Client: My target is the chloroplast ATP synthase epsilon chain from Gunneridae: MTLHLCVLTPNRIVWDSEVEEIILSTNSGQIGVLRNHAPIATAVDIGILRIRLKGQWSTMALMGGLARIGNNKIIILVNDAEKSSDIDPQEARQTLETAEANSRKAEGKRKRIEADLALRRARTRVEVINFIS

My starting binder is an antibody Fv: VH: EVQLVQSGAEVKKPGASVKVSCKASGYTFTENVMHWVRQAPGQGLEWIGYIFPVFNIATYRRKFQGRVTMTADTSTSTVYMELSSLRSEDTAVYYCARLIITVDYEVLDYWGQGTLVTVSS VL: DVQVTQSPSSLSASVGDRVTITCRSSQSLSTSYLGNLLSWYLHKPGKAPQLLIYEASNRFSGVPDRFSGSGSGTDFTLTISSLQPEDFATYYCQQGSYSPFTFGQGTKVEIK

How does it sit?

Consultant: The structures and binding effects here are all computed, not measured. Numbering is sequential along each chain; H: and L: mark the binder's heavy and light chains, and unprefixed residues are the target's.

The Fv lies mainly against the target's strands. In CDR-H2, H:F52 covers G65, L66, L77, V78 and N79, while H:F55 rests around A43 to D45. In CDR-H3, H:I101 meets R68, I75 and L77. The light chain sets L:Y33 against C6 and I75, and L:S99 against the loop at P10 and N11.

Client: Does the H:A58→L mutant retain, exceed or fall short of the starting design's binding?

Consultant: It is predicted to fall short. H:A58, in CDR-H2, only grazes N79. Leucine may be too bulky there, but the mutant cannot be placed reliably enough to tell.

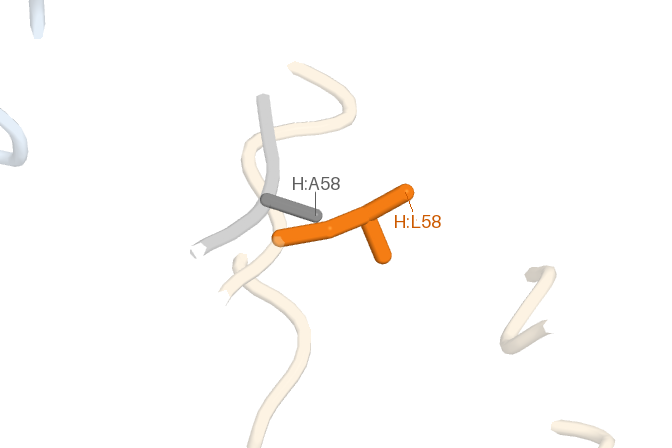
H:A58→L, old side chain gray and new orange, with no target residue near enough to appear in blue. In every panel, a dashed line is a polar contact in that particular model; the text goes by what most predictions agree on, which may be fewer bonds.

Client: With L:S99→A, is binding tightened or loosened?

Consultant: Tightened, by the look of the prediction. This CDR-L3 residue keeps its backbone hydrogen bond and packing with P10, while losing contact with N11. The hydroxyl seems dispensable, though the contacts don't explain the gain. This mutant becomes the template, the best design so far, on which further substitutions are made.

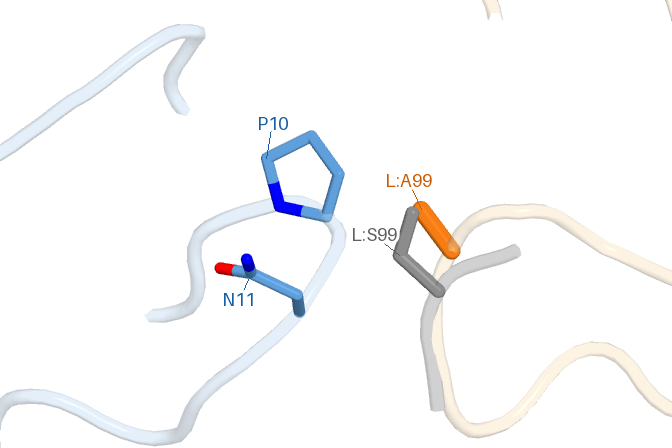
L:S99→A beside target P10 and N11.

Client: Which direction does binding move with H:I57→T and H:I101→L?

Consultant: Upward, as modelled. H:57 trades packing against I46 and N79 for a hydrogen bond to N79, a natural partner for threonine's hydroxyl. Leucine at H:101 keeps the backbone bond to R68 and the packing with R68 and L77, and reaches nonpolar I75 too. Either substitution could be responsible; both enter the template.

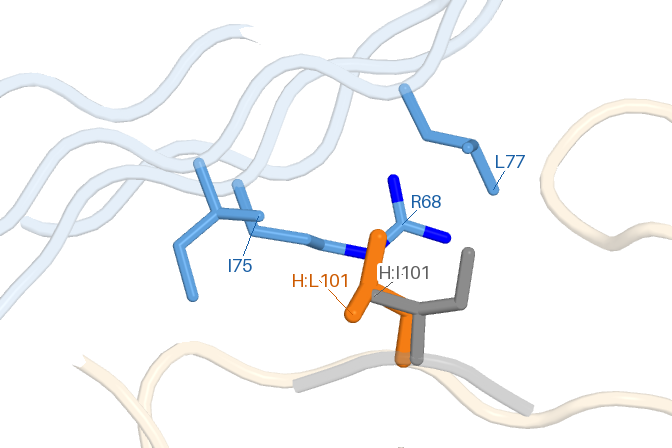
H:I101→L with target R68, I75 and L77.

Client: I'm thinking about L:A99→T. Worth it?

Consultant: Not for binding; essentially no change is expected. Like alanine, threonine lies against P10 and hydrogen-bonds to its backbone, so the extra bulk seems tolerated but unrewarded. The template keeps alanine.

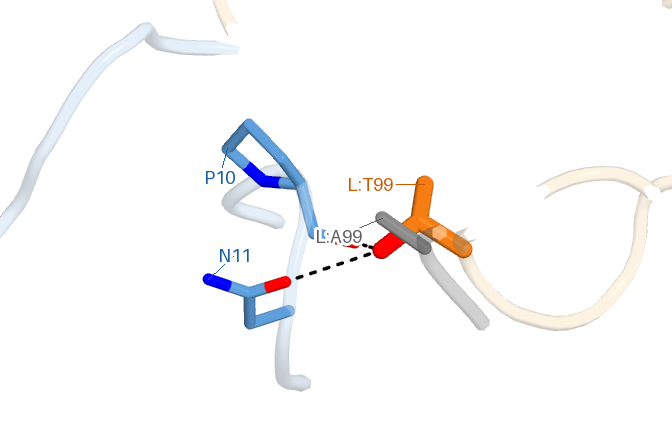
L:A99→T beside target P10 and N11.

Client: Sort H:D104→I into one of three bins: stronger binder, weaker binder or no change.

Consultant: Weaker binder, by a large predicted margin. H:D104, in CDR-H3, forms a salt bridge with K73, which uncharged isoleucine cannot make. That loss is the likely cause, although the mutant has no dependable modelled position.

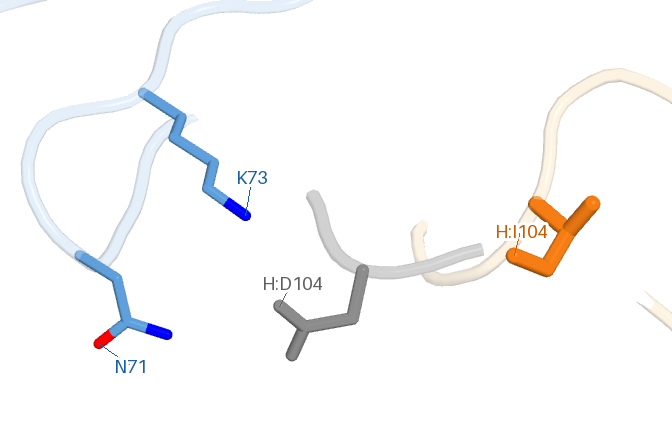
H:D104→I laid onto the template's pose, near target N71 and K73.

Client: Does L:A99→E retain, exceed or fall short of the template's binding?

Consultant: It falls short in the prediction. Where alanine engages P10, glutamate bonds backbone to backbone with N11 and forms a salt bridge with R12. Meanwhile H:V33 loses L66 and L:L34 loses I75, suggesting that the new charge pair comes at the expense of nonpolar packing elsewhere.

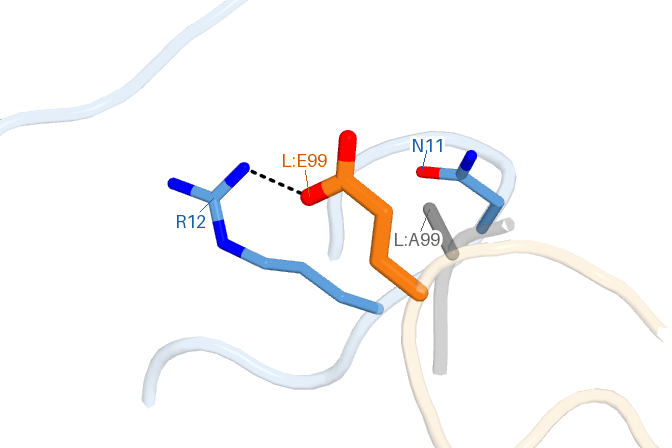
L:A99→E near target N11 and R12, with the template laid onto the new pose.

Client: Do H:E31→D and H:F52→I together tighten or loosen binding?

Consultant: They loosen it greatly, going by the prediction. In the template, H:E31 makes a backbone hydrogen bond to R68, and the H:F52 ring spreads from G65 and L66 to N79. Branched isoleucine may fit that surface poorly, but the mutant's placement is uncertain and the two effects can't be separated.

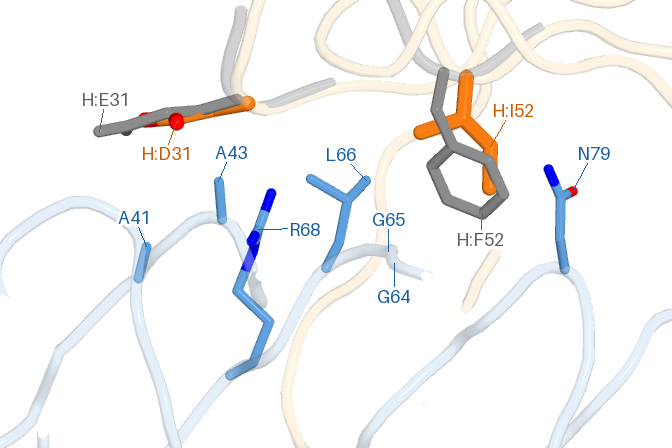
H:F52→I and H:E31→D, with target residues including G65, L66, R68 and N79.

Client: Which way does binding go with H:N32→S and H:F52→Y?

Consultant: Steeply downward, as computed. H:N32, in CDR-H1, only brushes L66 and R68, whereas H:F52 is closely surrounded and may have no room for an added hydroxyl. That remains a guess, with two substitutions and no trustworthy structure for the mutant.

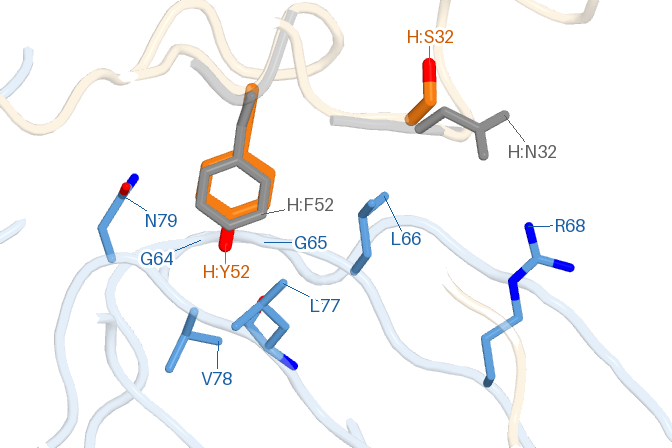
H:F52→Y and H:N32→S, with target residues including L66, R68, L77 and N79.

Client: Would H:L101→V with L:Y33→F be worth it?

Consultant: Probably not; binding is predicted to fall. Valine keeps the backbone bond to R68 but loses leucine's packing with R68, I75 and L77, presumably because it is shorter. In CDR-L1, phenylalanine keeps C6 and I75 while exchanging L8 for H4 and K73. The lost heavy-chain packing is a plausible cause, though not isolated.

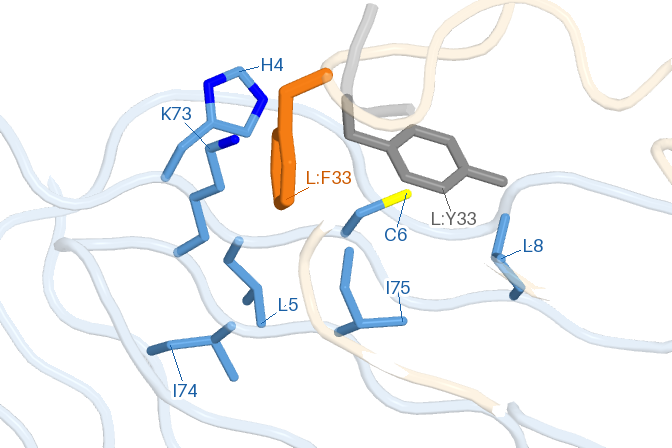
L:Y33→F among target residues including H4, C6, L8, K73 and I75.

Client: Where does H:F52→I with L:Y33→F belong: stronger, weaker or no change?

Consultant: Much weaker, by prediction. Isoleucine gives up the broad packing of H:F52 and merely skims G64, G65 and N79. L:F33 again loses L8 but lies against H4, C6 and K73 to I75. Every mutant replacing H:F52 drops sharply, which points to that ring, although each carries a second substitution.

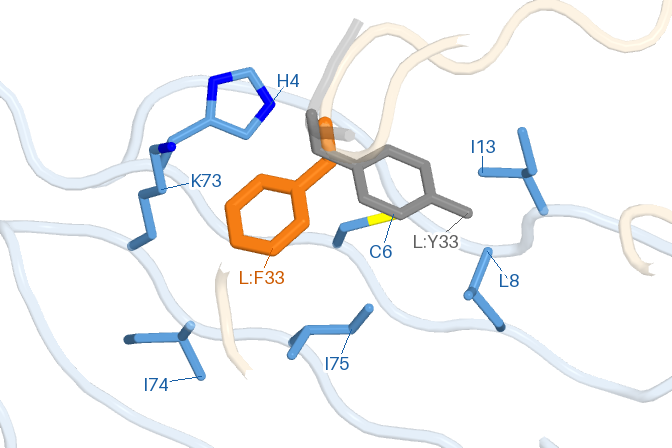
L:Y33→F with target residues including H4, C6, I74 and I75.

Client: Does H:E106→L with L:S30→Y retain, exceed or fall short of the template's binding?

Consultant: It is predicted to exceed it. H:E106, in CDR-H3, grazes L77; leucine grazes both L8 and L77. Neither residue at L:30 makes steady contact. Elsewhere, H:L101 gains L66 and L:T31 gains I13, while H:V33 loses L66, L:Y33 loses L8, and L:S32 switches to a backbone bond with D16. Removing a charge beside nonpolar residues may help, but neither substitution is tested alone. Both join the template.

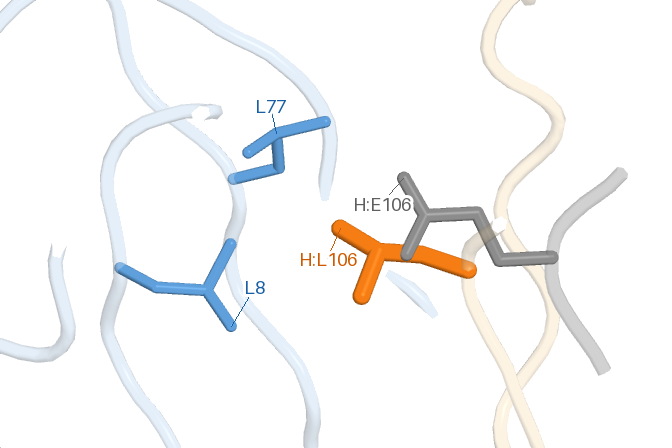
H:E106→L beside target L8 and L77.

Client: With L:Y33→T and L:A99→R, is binding tightened or loosened?

Consultant: Loosened, the prediction suggests. Threonine loses tyrosine's contact with I74 but adds hydrogen bonds to D16 and K73. Alanine in this template touches only N11; arginine adds packing and a backbone bond with P10. The extra bonds may not repay losing the ring or introducing a bulky charge.

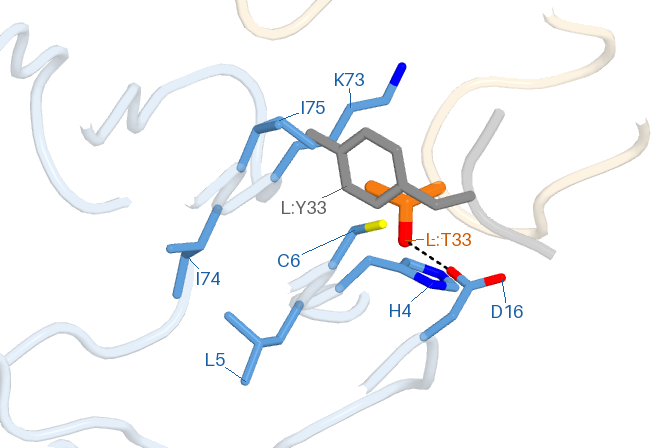
L:Y33→T with target residues including C6, D16, K73 and I74.

Client: Which direction does binding move with H:L106→W and L:T31→I?

Consultant: Far downward, as modelled. Tryptophan presses against L8 and L77, which leucine only brushes, and L:31 touches I13 either way. However, H:L101 loses L66 and I75, and L:S32 loses its backbone bond to D16. Added bulk at either site may push neighbouring residues off the target.

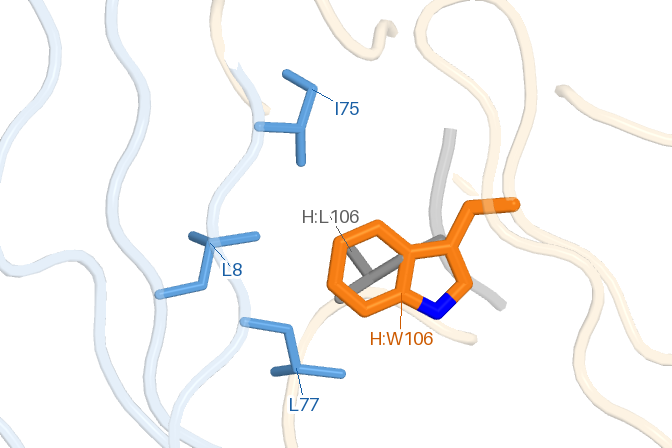
H:L106→W with target L8, I75 and L77.

Client: I'm considering H:T102→F with L:Y33→T. Worth it?

Consultant: Probably not; a large fall in binding is predicted. Phenylalanine, like threonine, hardly reaches R68 and I75 from H:102. L:T33 adds hydrogen bonds to L5, D16 and K73 but loses I74 and I75. H:L101 gains A67, while H:V103 loses R68. Polar bonds again seem a poor exchange for packing, though either substitution could contribute.

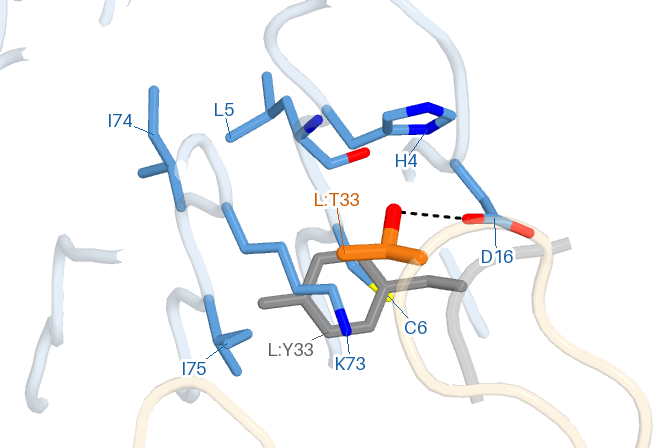
L:Y33→T with target residues including L5, D16, I74 and I75.

Client: Sort L:Y33→H: stronger binder, weaker binder or no change.

Consultant: A weaker binder is expected. Histidine keeps H4, C6, K73 and I75 but loses I74 and the backbone bond to D16. H:F55 also loses A43, and H:L101 loses L66. This substitution stands alone, and suggests that a smaller, more polar ring fills the patch less well.

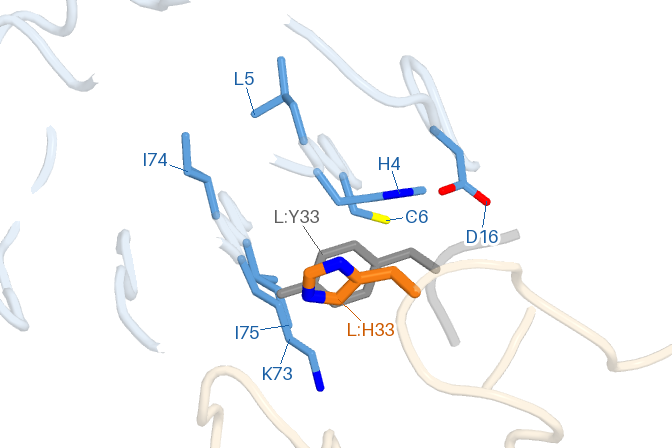
L:Y33→H with target residues including H4, C6, D16 and I74.

Client: Which design comes out best?

Consultant: The template carrying H:I57→T, H:I101→L, H:E106→L, L:S30→Y and L:S99→A. It is predicted to bind far better than the start, with moderate confidence in the modelled interface.

Its sequence is: VH: EVQLVQSGAEVKKPGASVKVSCKASGYTFTENVMHWVRQAPGQGLEWIGYIFPVFNTATYRRKFQGRVTMTADTSTSTVYMELSSLRSEDTAVYYCARLILTVDYLVLDYWGQGTLVTVSS VL: DVQVTQSPSSLSASVGDRVTITCRSSQSLYTSYLGNLLSWYLHKPGKAPQLLIYEASNRFSGVPDRFSGSGSGTDFTLTISSLQPEDFATYYCQQGSYAPFTFGQGTKVEIK

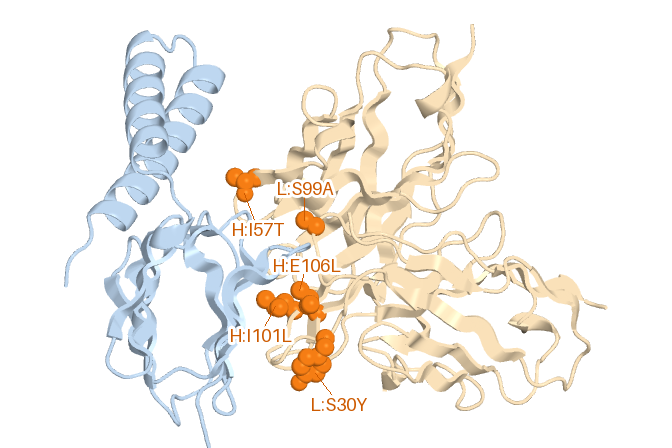
The final complex, target pale blue and binder pale orange, with side chains that differ from the start as orange spheres.

Client: So what does this target want from a binder?

Consultant: The predictions favor well-fitted nonpolar packing across its strands: phenylalanine at H:52 over L66 and L77, leucine at H:101 reaching L66, R68 and I75, and tyrosine at L:33 against C6, I74 and I75. Around these, they favor aspartate at H:104 to pair with K73, and alanine or threonine at L:99. Threonine at H:57, bonding to N79, and leucine at H:106 also look suitable, although their support, like that for H:52 and H:101, comes only from paired substitutions.

They argue against leucine at H:58, long charged residues at L:99, smaller polar residues at L:33 and, more tentatively, tryptophan at H:106. An extra hydrogen bond or salt bridge is no sure gain when established packing is lost with it.